# Nanobody variants against a Knr4/Smi1-like protein

The target is a Knr4/Smi1-like domain-containing protein, or possibly one domain of it. The binder is a 116-residue nanobody.

Target sequence: MVLCRTGSLQGAANSFHKHMDKPCKGGIQMHALPNRLEEVLKEDIYKREDKGQVNEVINRLGVEVSNTFREFYYRFAGPFWEVHVPYELLDIIDEENNIEYYTIIARKEHGFPNKYLVLTEMTANAVLVLDSVTDKVYSVNFEGGDELLLNGELKESWPTFYMFLKEYFKC

Starting nanobody: QLQLVESGGGLVQAGGSMRLSCAASGSIAKYIMGWHRQAPGKQRELVAAIGIDDIEYDDSVKGRFTISRDNTKNTVYLQMNSLKVEDTAVYYCARLSGSGFERAYWGQGTQVTVSS

The site centres on a target loop running from A77 to P86, which includes aromatic W81, acidic E82 and nonpolar V83. Around it lie the helical residues V40, L41, I45, Y46, Y168 and F169, and the charged loop residues E43, E121 and K170. Numbering is sequential along each chain and follows no antibody scheme.

All structures and binding effects here are predicted by computation, with none measured experimentally. Each step alters the parent, meaning the best design so far, and is compared with it.

## Step 1: K30L and S97F

In CDR1, K30 lies against target I45, Y46, G78 and P79 and hydrogen-bonds to the backbone of I45, A77 and G78. In CDR3, S97 rests on target W81. With both changed, the modelled interaction gets far weaker.

No reliable binding arrangement emerges. Leucine cannot supply lysine's side-chain hydrogen bonds, and phenylalanine may crowd W81, so either could be responsible.

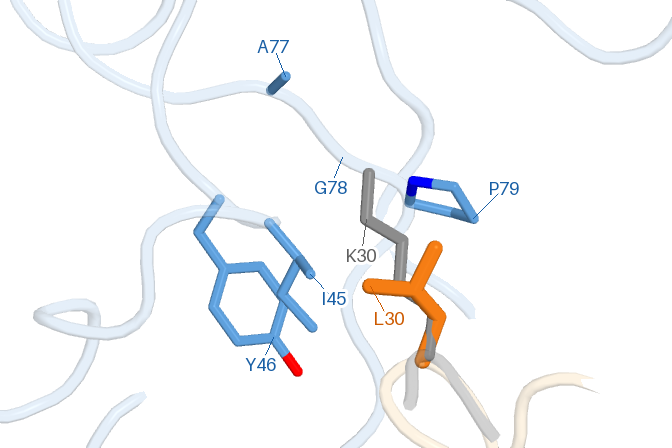
K30L overlaid on the parent's pose, with the old side chain gray, the new one orange, and target I45, Y46, A77, G78 and P79 blue. Dashes in these pictures mark polar contacts in a single prediction; the description keeps to bonds found in a majority of the models.

## Step 2: S97I and S99A

Two CDR3 serines change: S97, which touches target W81, and S99, which grazes target P86 and T123. The variant is far inferior by the score.

Its placement is uncertain, so contacts cannot explain the result. Branched isoleucine may fit poorly beside W81.

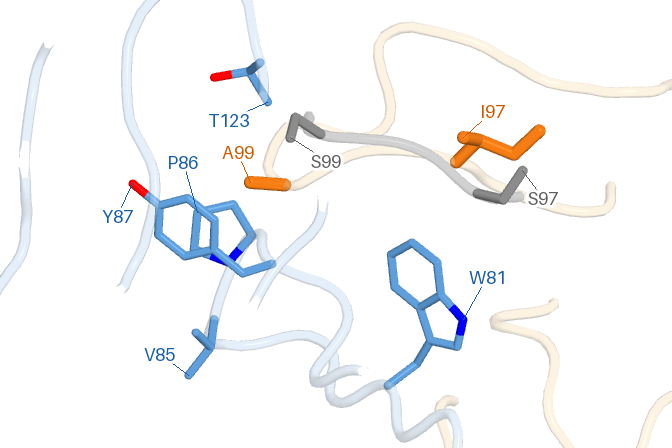
S97I and S99A overlaid on the parent's pose, near target W81, P86 and T123.

## Step 3: I32V

I32 in CDR1 sits against target W81 and V83. Removing one carbon makes the modelled interaction stronger, and this variant becomes the parent.

Valine keeps both contacts. Binder D54 gains a hydrogen bond to the target's V83 backbone and loses its salt bridge to K170. The smaller side chain may let the neighbouring CDR2 settle differently against the loop.

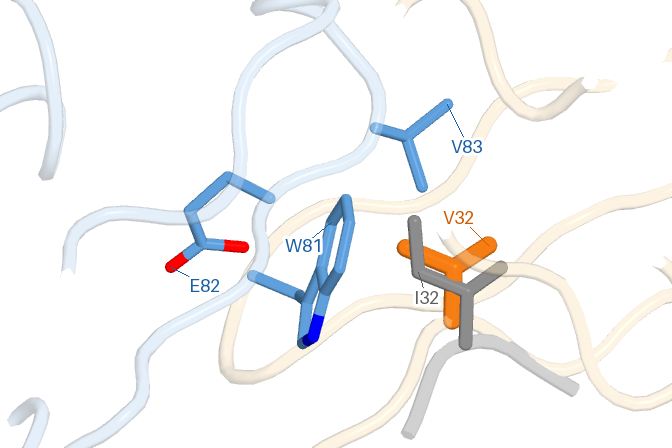
I32V beside target W81, E82 and V83.

## Step 4: D53S and S99Y

D53 in CDR2 touches target V40 and bonds through its backbone to E82, while S99 only brushes target P86 and T123. The pair is superior by the score, and both changes carry forward.

S53 keeps the old contacts and adds hydrogen bonds to target E82 and the F169 backbone. Y99 lies against target P86, T123 and N125, though binder R103 loses its salt bridge to target E121. Less negative charge near E82 and broader packing by tyrosine could both contribute.

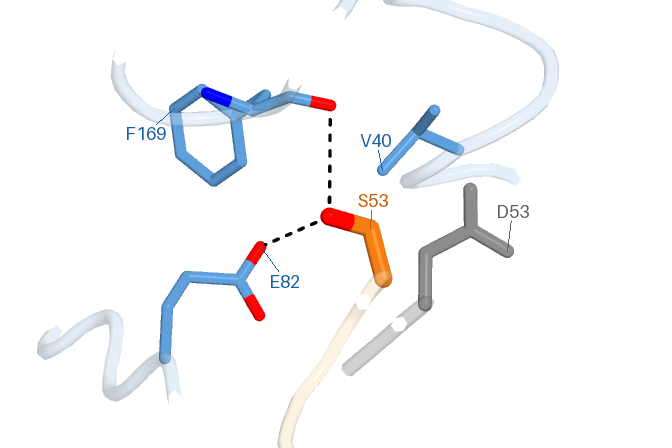
D53S with target V40, E82 and F169.

## Step 5: G98R and G100L

In CDR3, G98 skims target W81 and P86, and G100 shares a backbone hydrogen bond with P86. Replacing both weakens the modelled interaction.

R98 contacts W81 and P86, but L100 finds no lasting partner. Binder S97 and F101 lose target W81, and Y99 loses P86. Together, the bulky replacements probably disturb the shape of CDR3.

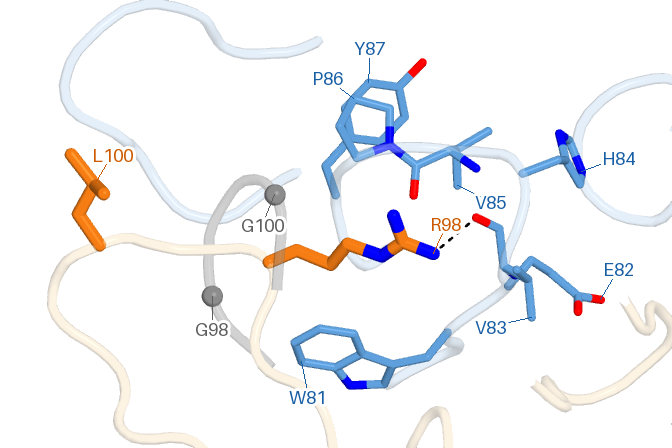
G98R and G100L along the target stretch from W81 to Y87.

## Step 6: S27F and D54R

S27 in CDR1 hardly reaches target I45. D54 in CDR2 contacts target E82, V83, H84 and K170 and hydrogen-bonds to the backbone of V83 and H84. By the score, the result is inferior.

F27 makes no steady contact. R54 forms a salt bridge with target E82 and bonds to the Y168 backbone, but aspartate's hydrogen bonds disappear, as does the backbone bond between binder I52 and target W81. Those bonds may matter more than matching charges.

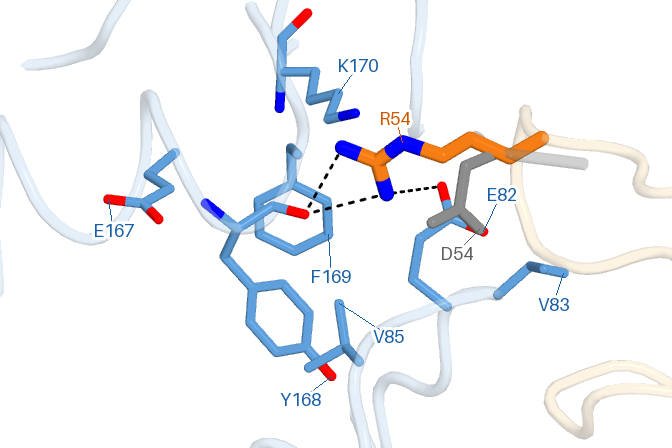
D54R among target E82, V83, Y168 and K170.

## Step 7: E56N

E56 in CDR2 leans on target V83. With asparagine there, the modelled interaction is about the same, and the parent stays.

N56 scarcely reaches V83, which suggests that this contact contributes little.

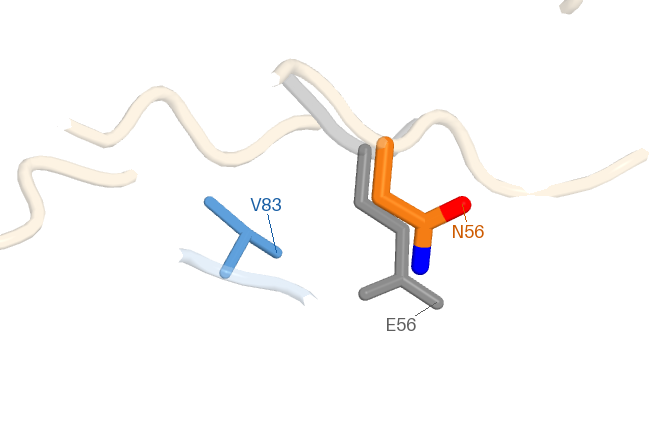
E56N next to target V83.

## Step 8: Y99A

This change removes the CDR3 ring that covers target P86, T123 and N125. The modelled interaction gets weaker.

Alanine only grazes target P86 and A124, and binder S53 loses its contacts with target V40 and F169. The R103 salt bridge returns, apparently without compensating. As a single change, this supports a contribution from tyrosine in step 4.

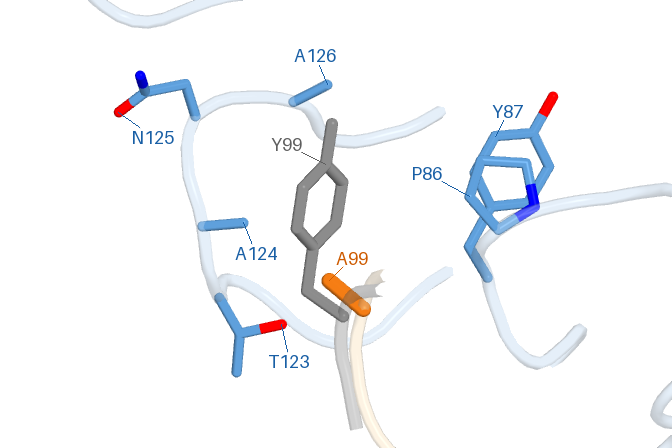
Y99A facing target P86, T123, A124 and N125.

## Step 9: S53N and S97R

Binder S53 touches target V40 and hydrogen-bonds to E82 and F169, while binder S97 sits on target W81. This combination proves far inferior by the score.

N53 lacks serine's side-chain bond to E82. R97 gains salt bridges to target E88 and E121, yet binder G100 and F101 lose their holds on target P86 and W81. Either larger residue may displace its neighbours.

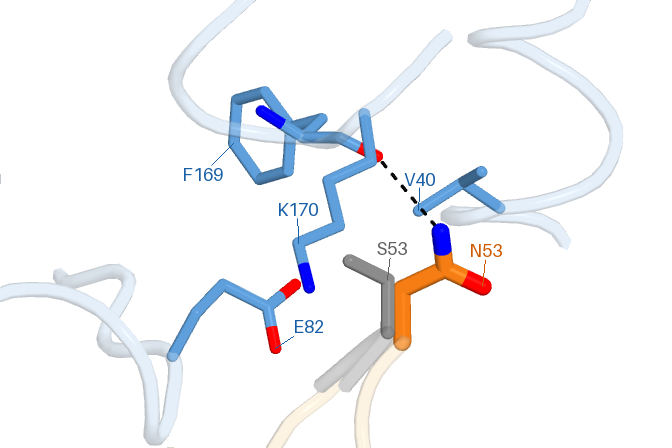
S53N amid target V40, E82, F169 and K170.

## Step 10: A29I and S53V

A29 in CDR1 touches target I45 and bonds through its backbone to Y46. The S53 hydroxyl bonds to target E82 and F169. A far weaker modelled interaction follows the two changes.

Both new residues touch more of the target, but the hydroxyl's bonds vanish. So do the hydrogen bonds from binder I52 to target W81 and from framework N71 to target E43. Extra nonpolar contact seems a poor exchange for this polar network.

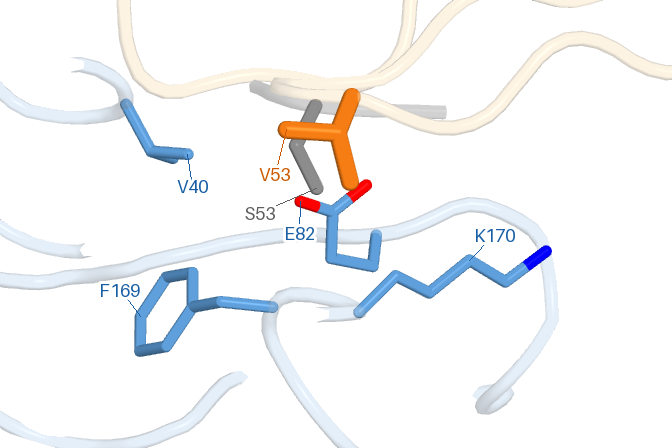
S53V with target V40, E82, F169 and K170.

## Step 11: D54E

Binder D54, which bonds to the target backbone at V83 and H84, grows by one carbon and keeps its charge. The modelled interaction gets much weaker.

E54 gains a salt bridge to target K170 and a bond to the H84 side chain, but loses the V83 backbone bond. Binder S53 also lets go of target V40 and F169. Side-chain length appears critical here, probably because it sets how CDR2 sits.

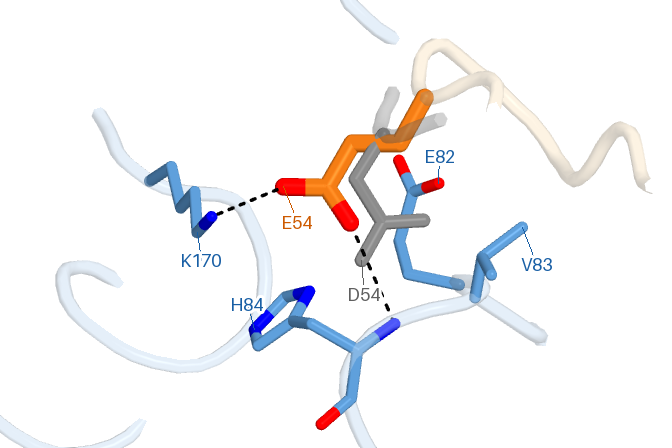
D54E beside target E82, V83, H84 and K170.

## Step 12: A29V and Y99E

A29 meets target I45 and Y46, and Y99 spans target P86, T123 and N125. The variant comes out inferior by the score.

V29 adds packing against Y46, whereas E99 holds only N125, with a hydrogen bond. Losing the ring is a plausible cause, consistent with step 8, although valine's effect is not separated.

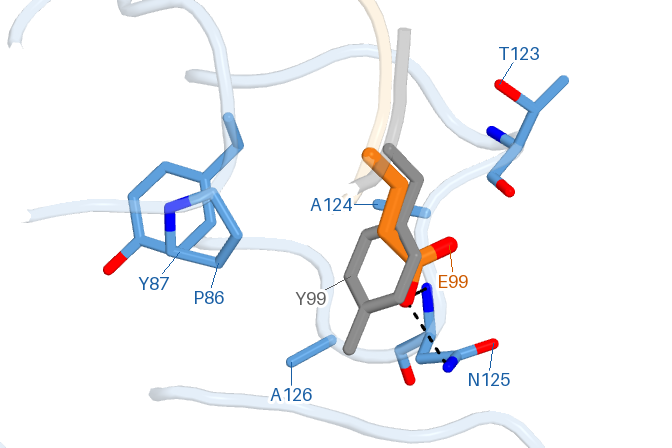
Y99E near target P86, T123 and N125.

## Step 13: S53K and D54K

These CDR2 neighbours together hydrogen-bond to target E82, V83, H84 and F169. Two lysines leave the modelled interaction far weaker.

The nanobody cannot be placed with confidence. Although target E82 is acidic, long positive side chains may overfill this space and repel target K170.

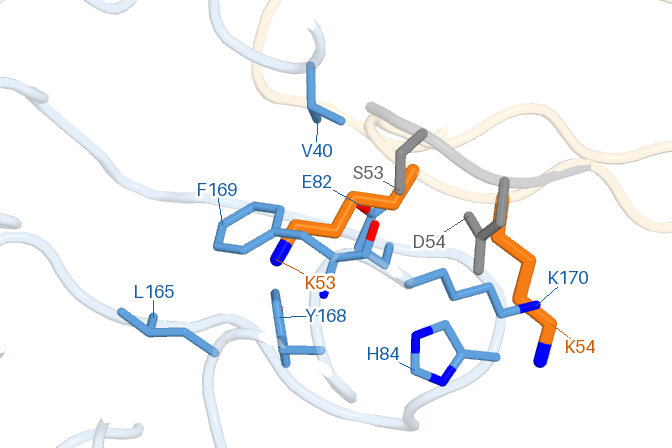
S53K and D54K overlaid on the parent's pose, near target V40, E82, H84, F169 and K170.

## Step 14: V32R and F101L

V32 contacts target W81, E82 and V83, and F101 in CDR3 also rests on W81 and V83. By the score, this variant is far inferior.

No dependable complex is predicted. Burying arginine against a largely nonpolar patch is probably costly, though leucine may share the blame.

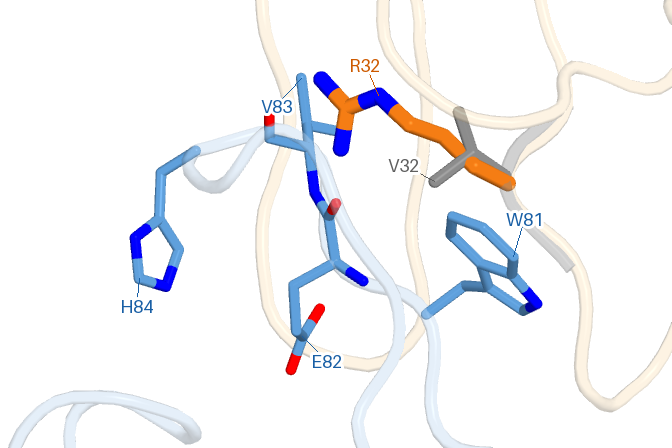
V32R overlaid on the parent's pose, beside target W81, E82, V83 and H84.

## Step 15: G100D and F101Y

G100 pairs its backbone with that of target P86, and F101 lies against target W81 and V83. The modelled interaction gets stronger, and both changes are kept.

Neither new residue holds a steady target contact. Elsewhere, binder K30 gains a backbone bond with target W81 and R103 regains its salt bridge to target E121, while I52 and D54 each lose some packing. The local contacts do not explain the gain, which may reflect a shift in CDR3.

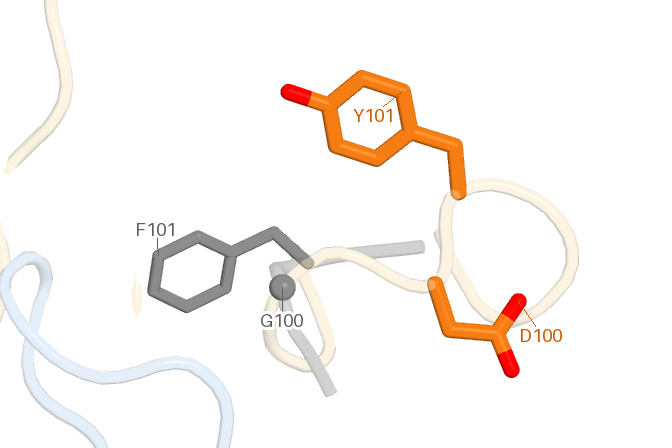
G100D and F101Y, with the previous binder overlaid on the variant's pose.

## The resulting design

The best design carries I32V, D53S, S99Y, G100D and F101Y. It is far superior to the start by the score, and its interface is predicted with confidence.

Final nanobody: QLQLVESGGGLVQAGGSMRLSCAASGSIAKYVMGWHRQAPGKQRELVAAIGISDIEYDDSVKGRFTISRDNTKNTVYLQMNSLKVEDTAVYYCARLSGYDYERAYWGQGTQVTVSS

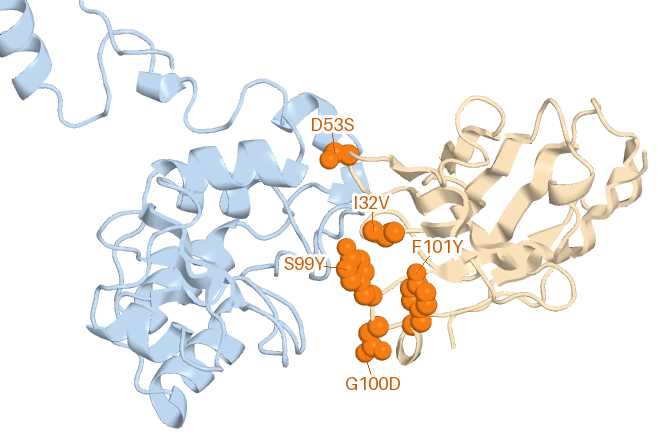
The whole final complex, with the target pale blue, the binder pale orange, and side chains that differ from the start as orange spheres.

## What the predictions favor

The predictions favor a binder that lies closely along the target loop around W81, E82 and V83. Binder K30 and I52 pair with the W81 backbone, A29 meets target I45 and Y46, and N71 and R103 reach target E43 and E121.

Single changes give the clearest preferences on the binder: valine over isoleucine at 32, aspartate over glutamate at 54, and tyrosine over alanine at 99, with position 56 tolerating asparagine. Paired changes suggest, less firmly, keeping alanine at 29, lysine at 30 and small polar serines at 53 and 97, and combining D100 with Y101.

The predictions argue against crowding binder positions 32, 53, 54 and 97 with long or positively charged side chains. Against this target, a new salt bridge or extra packing is best avoided when it costs CDR2 its hydrogen bonds to the target backbone.